Reading a nanobody interface on a stage 0 sporulation protein A homolog

An arginine on a strand of the target offers a binder two things at once: a backbone to pair with and a long, positively charged side chain to accommodate. Helices and loops around it complete the site. The target is the stage 0 sporulation protein A homolog from a Clostridiaceae bacterium, and the binder is a 115-residue nanobody.

Target sequence: MRYVVVDDEPKIRQGLAAFLTNRKDCEEVASFGTASAAYEYLSNQPVDVLLTDIRMPGLSGLELIERLRTNYPDLDIIIISGYGEFGYAQKALELGVRQYLTKPTDLIKLTRVLDDLASEHMESPLPEDLMIRNVISFMEHNLDRDIRLSHLADIGFVTPNYLCRRFKELTNSSPMEYLTRLRLEKAKNLLQDPSYSVEVIAQKAGYNSRRSFSRAFNREYGLSPQDFRNKNNQE

Starting nanobody: QVQLVESGGALVQPGGSLRLSCAASGFTIEFNAMRWYRQAPGKEREWVAGMAVLLGITSYEDSVKGRFTISRDDARNTVYLQMNSLKPEDTAVYYCNVYRGRDYWGQGTQVTVSS

Co-folded model of the target and the binder:
Amino acid sequence: MRYVVVDDEPKIRQGLAAFLTNRKDCEEVASFGTASAAYEYLSNQPVDVLLTDIRMPGLSGLELIERLRTNYPDLDIIIISGYGEFGYAQKALELGVRQYLTKPTDLIKLTRVLDDLASEHMESPLPEDLMIRNVISFMEHNLDRDIRLSHLADIGFVTPNYLCRRFKELTNSSPMEYLTRLRLEKAKNLLQDPSYSVEVIAQKAGYNSRRSFSRAFNREYGLSPQDFRNKNNQE
Amino acid sequence: QVQLVESGGALVQPGGSLRLSCAASGFTIEFNAMRWYRQAPGKEREWVAGMAVLLGITSYEDSVKGRFTISRDDARNTVYLQMNSLKPEDTAVYYCNVYRGRDYWGQGTQVTVSS
Repeated sequence: MRYVVVDDEPKIRQGLAAFLTNRKDCEEVASFGTASAAYEYLSNQPVDVLLTDIRMPGLSGLELIERLRTNYPDLDIIIISGYGEFGYAQKALELGVRQYLTKPTDLIKLTRVLDDLASEHMESPLPEDLMIRNVISFMEHNLDRDIRLSHLADIGFVTPNYLCRRFKELTNSSPMEYLTRLRLEKAKNLLQDPSYSVEVIAQKAGYNSRRSFSRAFNREYGLSPQDFRNKNNQE
Repeated sequence: QVQLVESGGALVQPGGSLRLSCAASGFTIEFNAMRWYRQAPGKEREWVAGMAVLLGITSYEDSVKGRFTISRDDARNTVYLQMNSLKPEDTAVYYCNVYRGRDYWGQGTQVTVSS
């Protein structure tokens, strides 16, 4: 997940950013001391979760949320407010924040909120086994890289044989079969955007050649990547 | 799959009381902010009350403050709206809502306040 933190107090901002960076679901963390800087970033970058203070110099956290809700109705927002700021809760609840937390931030409670949010961002049920979830998360964030079974076993702190057995028990697939499906799903989604050439899509899906990509795609979906794109454009 | 199911709507006389329930499934209300909205005939849906459940932080629309109380039962994954001193202008379909990347709505429950 991609996080943004907004807080005008540097120690709080840095502490939250470090906490988020250490999360296993963390793809990126950006932090800002002002709502205006955060708004500009959010207007130009995809973000999954905003953690924001309410009282800040200039534009308030509530004014930030109001502007974002107009243009980004799907953004998940967690408010972290100081003691005695509960008077702002009405507007925050009306605007549809995910949760309202207080300072000093209880990191156990924040972890539970973020874990609940992270489970929602998955399209399919993930196995409850934490080791398998961590291996899948690594795959999802590194699809364009060379991934070997030994690397995945290292992420899980297990042997390759144990990984394969456990992965098949929980997902009904080998780790490498699962990775192939993830890569081809990414490629399928990218094919809907005509600005990407098939060669670029192959690279973004972790294939070292268009030829190997086309063979794998055809095996999985029954037609070439170009034919898939043409069929979707006509439909 | 996120689902919200409201219940408890009824016909009641002015000055009466009702308790609405919102049973949630597919997520845990404890880590979410739960909201009540209402929609009277020919009007837009309006916010009524909300709770940031984890810390129990509540807020109310001005016309219901002091009359309506939002509460929760974490074990049943359910949010309640206790409505006291009901007025004819409280007549509406009441909706439960949660925001989890998008808005999720229940089917609504009809509250009618008339003599």

Nothing here is measured; every structure and outcome is computed. Numbering runs sequentially along each chain rather than following an antibody scheme. Each variant edits the incumbent, meaning the best nanobody so far.

What is the expected binding outcome of L to A at position 54? Prediction: probably diminished binding. This CDR2 leucine rests against target Q99 and K109. The alanine variant has no reliable pose, so lost packing from the shorter side chain is only a likely explanation.

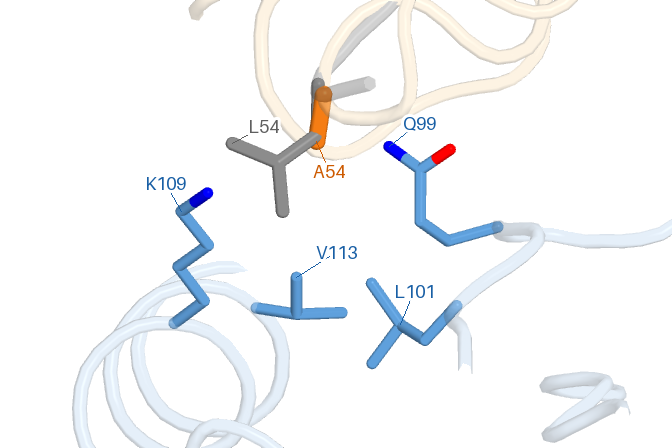
L to A at position 54, overlaid on the earlier pose, with the old side chain gray, the new one orange and target Q99, L101, K109 and V113 blue. The close-ups each come from a single predicted structure, whose polar contacts are dashed; some don't hold up in repeat predictions, and the text doesn't count them.

Does G to E at position 101 leave binding intact? Prediction: no, it impairs binding. The backbone of this CDR3 glycine hydrogen-bonds to target D76. Glutamate might be repelled by that aspartate or strain the loop, though the variant's placement is too uncertain to tell.

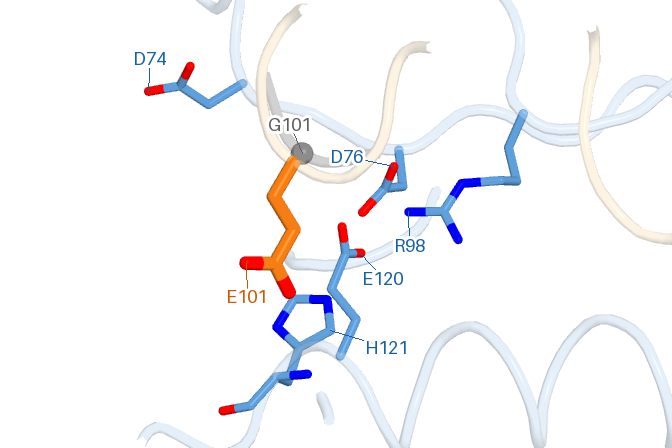
G to E at position 101, overlaid on the earlier pose near target D74, D76, R98 and E120.

Which direction does binding move with L to S at position 55? Prediction: downward. The CDR2 leucine lies against target L101, T102 and K109. No dependable pose emerges with serine, which is presumably too small and polar to cover that patch.

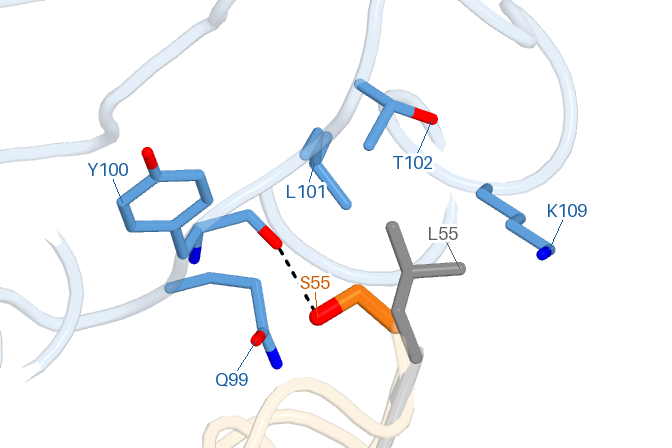
L to S at position 55, with target L101, T102 and K109.

If we swap in S to R at position 59 and R to S at position 100, does the binder hold on any differently? Prediction: yes, its hold weakens. In the incumbent, binder S59 in CDR2 hydrogen-bonds to the backbone of target Q90, while binder R100 in CDR3 forms salt bridges with target D116 and E120. Serine cannot keep those bridges, but with paired edits and an unsettled pose, neither edit can take the blame.

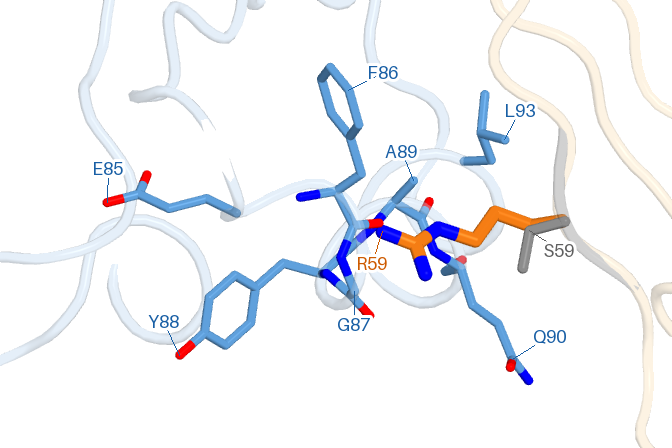
S to R at position 59, overlaid on the earlier pose near target F86, A89, Q90 and L93.

If V to T at position 53 and L to W at position 55 were made, would binding suffer? Prediction: yes, it would. In CDR2, the valine only grazes target Q99, while the leucine covers target L101, T102 and K109. Tryptophan may be too bulky, but the variant cannot be placed reliably and threonine could also be responsible.

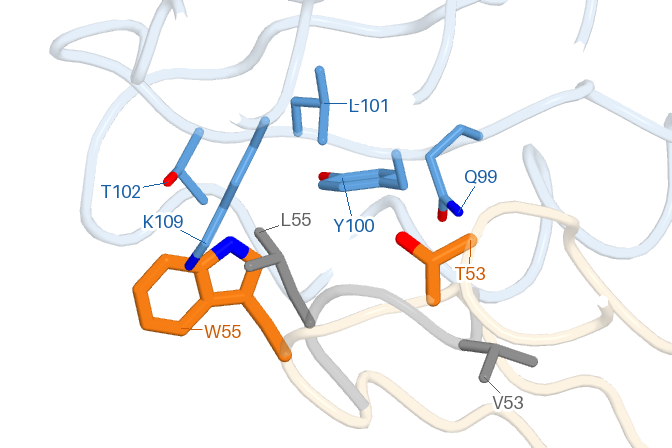
V to T at position 53 and L to W at position 55, overlaid on the earlier pose near target Q99, L101, T102 and K109.

Does S to D at position 59 hurt or help binding? Prediction: it hurts. Serine can donate a hydrogen bond to the backbone of target Q90, which a charged aspartate side chain cannot. That may explain the loss, although there is no trustworthy pose to check.

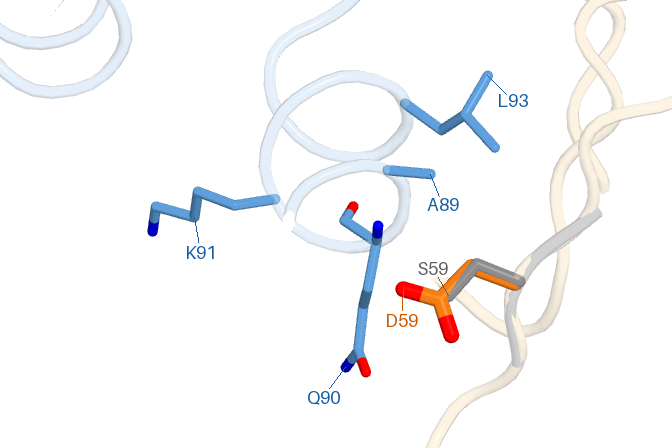
S to D at position 59, overlaid on the earlier pose near target A89, Q90, K91 and L93.

What is the expected binding outcome of Y to R at position 99? Prediction: probably much improved binding, and this variant becomes the incumbent. The CDR3 tyrosine hydrogen-bonds to target R69 and the backbone of target P73, D74 and L75. Arginine keeps only the P73 bond and sits near the like charge of R69, so local contacts do not explain the gain. Changes elsewhere may contribute: binder N32 bonds to target R98, the binder G101 backbone bonds to target E120, and binder R102 meets target L126. Some contacts also vanish, including the salt bridge from binder R100 to target E120.

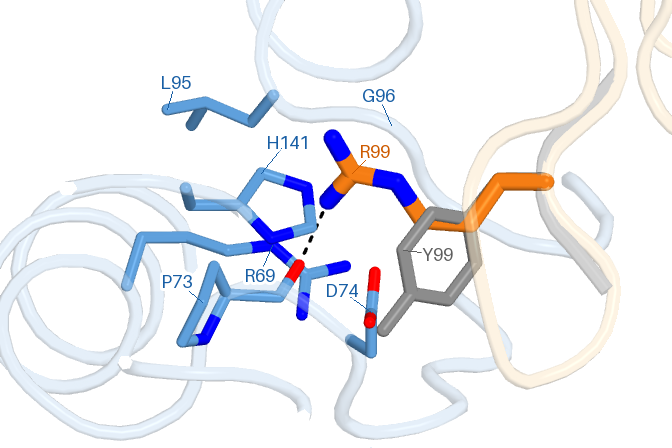
Y to R at position 99, with the old binder overlaid on the new pose near target R69, P73, D74 and G96.

Does V to T at position 53, on its own, leave binding intact? Prediction: no, it impairs binding severely. Both residues merely brush target Q99, though binder N32 loses its backbone hydrogen bond to Q99 and binder R102 leaves target L126. Replacing a methyl with a hydroxyl may unsettle the binder's loops; the direct contact explains little.

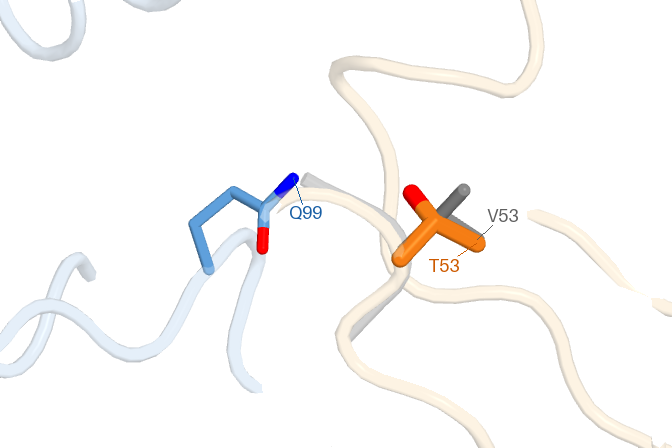
V to T at position 53, beside target Q99.

Which direction does binding move with E to Y at position 30? Prediction: downward. This CDR1 glutamate makes a salt bridge with target R112 and a backbone hydrogen bond to target Q99. Tyrosine hardly reaches either, suggesting that its ring is a poor trade for the negative charge.

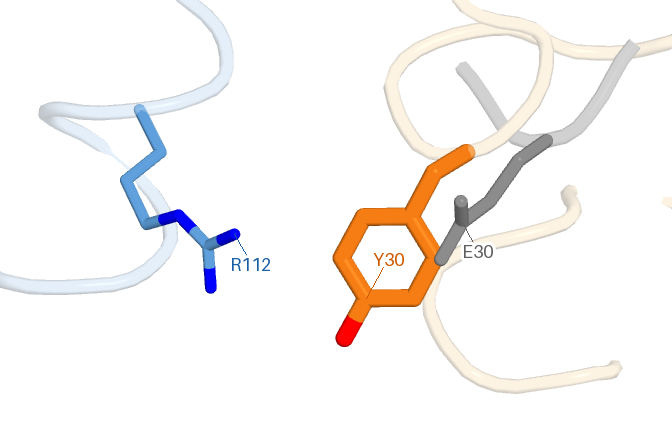
E to Y at position 30, beside target R112.

If we swap in A to T at position 52, does the binder hold on any differently? Prediction: yes, its hold is far weaker. The CDR2 alanine skims target L93, Q99 and Y100, whereas threonine presses against L93 and Y100. Closer contact is not always useful: a polar, beta-branched side chain may fit this largely hydrophobic spot poorly.

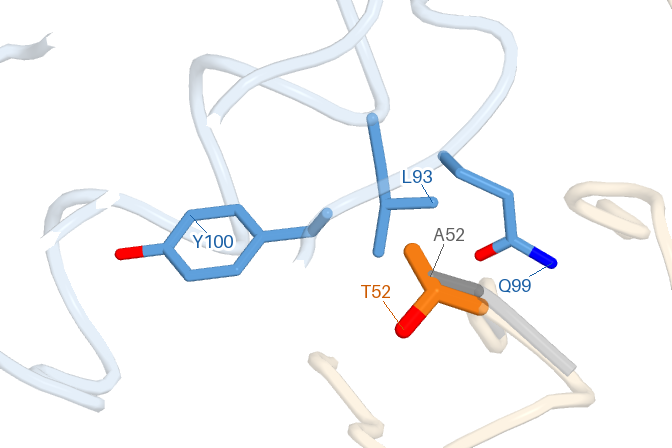
A to T at position 52, with target L93, Q99 and Y100.

If G to S at position 50 were made, would binding suffer? Prediction: yes, badly. This CDR2 glycine scarcely meets target L93. Serine packs against it, but binder L55 loses target K109 and binder R102 loses a salt bridge to target E140. Even a small side chain here may nudge the binder out of position.

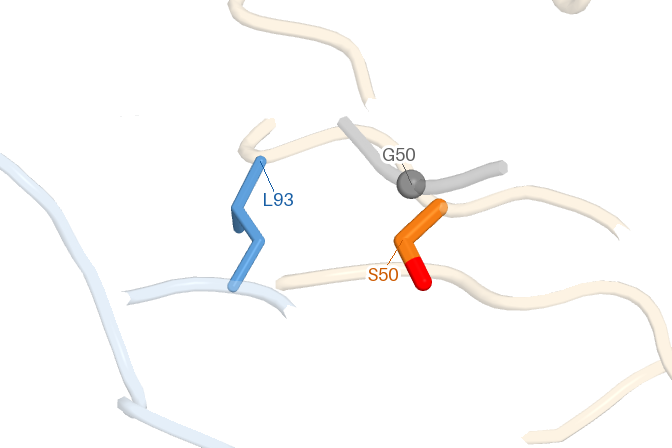
G to S at position 50, beside target L93.

Does G to M at position 50 hurt or help binding? Prediction: it hurts greatly. Methionine is chemically a better match for target L93 than serine is, yet it yields no convincing pose. Together, the two variants suggest that this position needs glycine's small size or backbone freedom.

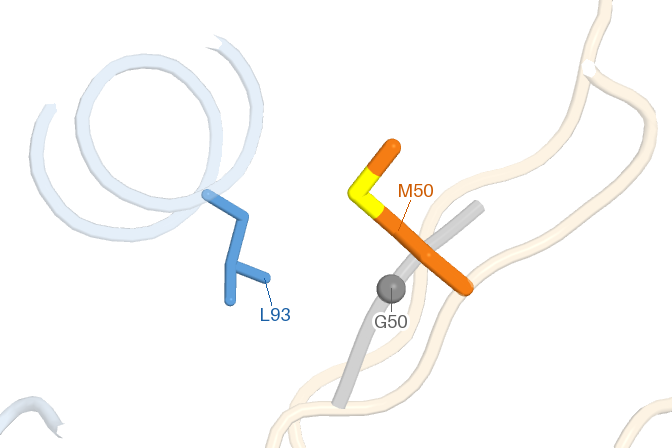
G to M at position 50, beside target L93.

What is the expected binding outcome of D to Q at position 103? Prediction: probably unchanged binding, so the incumbent stays. The CDR3 aspartate hydrogen-bonds to target H141 but lies near the like charge of target D74. Glutamine makes no lasting contact, so the lost bond and the relieved repulsion may cancel.

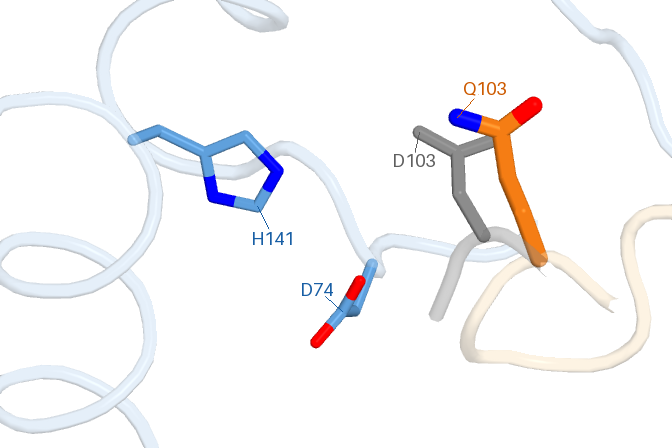
D to Q at position 103, with target D74 and H141.

Does F to T at position 31 leave binding intact? Prediction: yes, and it improves it, so the edit is carried forward. Like phenylalanine, threonine at this CDR1 position sits against R112, V113 and D116 on a target helix. It also hydrogen-bonds to D116, a plausible source of the gain on such a charged surface. Binder L55 also regains contact with target T102.

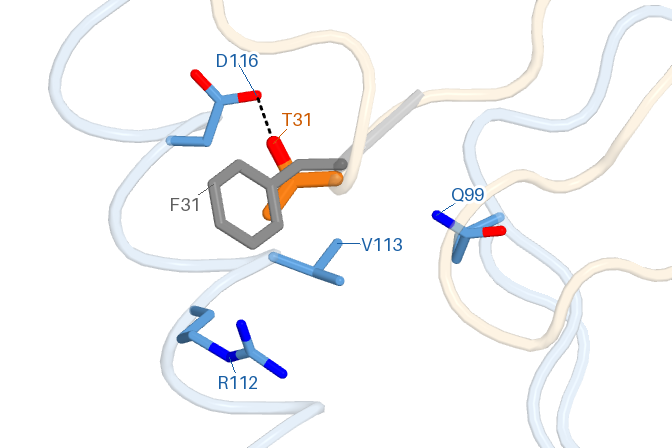
F to T at position 31, with target R112, V113 and D116.

Which direction does binding move with A to S at position 33 and A to F at position 52? Prediction: upward, and both edits join the incumbent. In CDR1, serine keeps alanine's backbone pairing with target R98 and adds a hydrogen bond to the backbone of target V97. Where the alanine at 52 rests on target Y100, phenylalanine spreads across target A89, A92, L93 and V97 through Y100, spanning helix and strand. Binder N32 loses its backbone bond to target Q99. Either edit, or both, could supply the net gain.

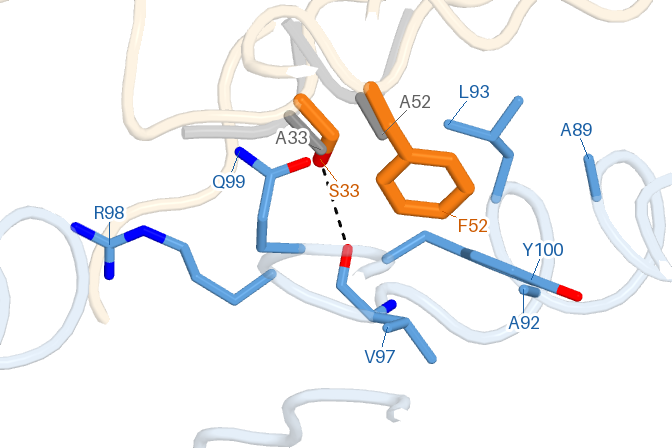
A to S at position 33 and A to F at position 52, with target A89, L93, V97, R98 and Y100.

If we swap in F to L at position 52, does the binder hold on any differently? Prediction: yes, it holds less well. Leucine still touches target A89, L93, Q99 and Y100, but misses A92, V97 and R98. The broad aromatic ring seems to fill this space more completely.

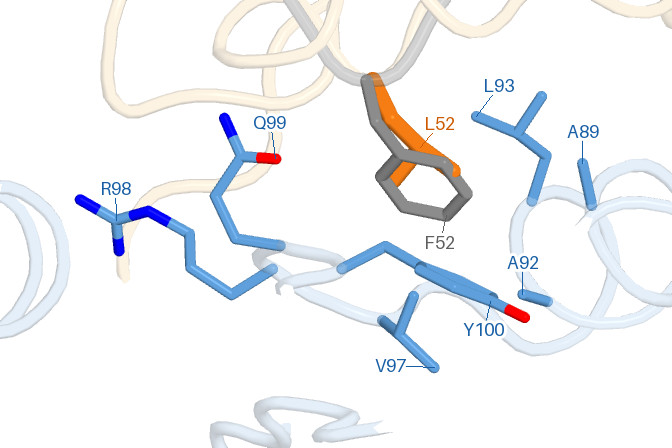
F to L at position 52, with target A92, L93, V97, R98 and Y100.

If G to S at position 101 were made, would binding suffer? Prediction: no, it would hold steady, and the edit is not kept. Serine retains glycine's backbone bond to target E120 and adds a side-chain hydrogen bond and packing there. These bring no clear benefit, perhaps because water serves that glutamate equally well.

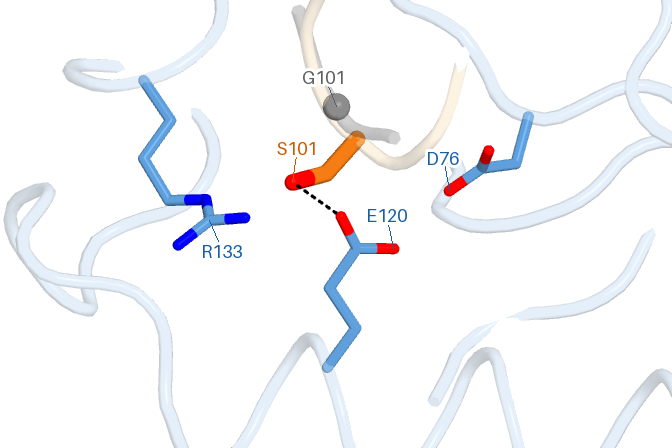
G to S at position 101, with target D76, E120 and R133.

The best design overall carries F to T at position 31, A to S at position 33, A to F at position 52 and Y to R at position 99. It is predicted to bind far better than the start, with a confidently modelled interface.

Final nanobody: QVQLVESGGALVQPGGSLRLSCAASGFTIETNSMRWYRQAPGKEREWVAGMFVLLGITSYEDSVKGRFTISRDDARNTVYLQMNSLKPEDTAVYYCNVRRGRDYWGQGTQVTVSS

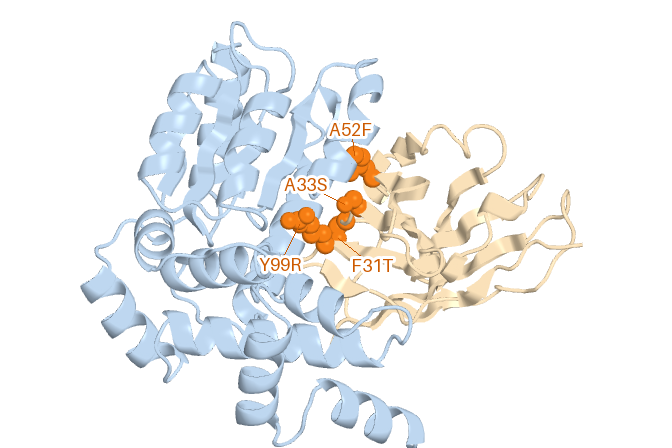
The final complex, with the target pale blue, the binder pale orange and side chains that differ from the start as orange spheres.

What does this target want from a binder? In CDR1, the predictions favor polar partners: glutamate at 30 for target R112, threonine at 31 for target D116, and backbone pairing from 33 to target R98. Serine at 33 adds a hydrogen bond, though its separate worth is untested.

In CDR2, they favor hydrophobic side chains: phenylalanine at 52 between target L93 and Y100, valine at 53, and leucines at 54 and 55 by target K109, with glycine kept at 50 and serine at 59. In CDR3, arginine at 99 beside the target's P73 loop gives the largest predicted gain, for unclear reasons, while binder R100 pairs with target D116.

The predictions argue against adding a side chain at 50, threonine at 52 or 53, shortening either leucine, tyrosine at 30, and acidic residues at 59 or 101. Serine at 101 and glutamine at 103 appear tolerated, with no computed advantage.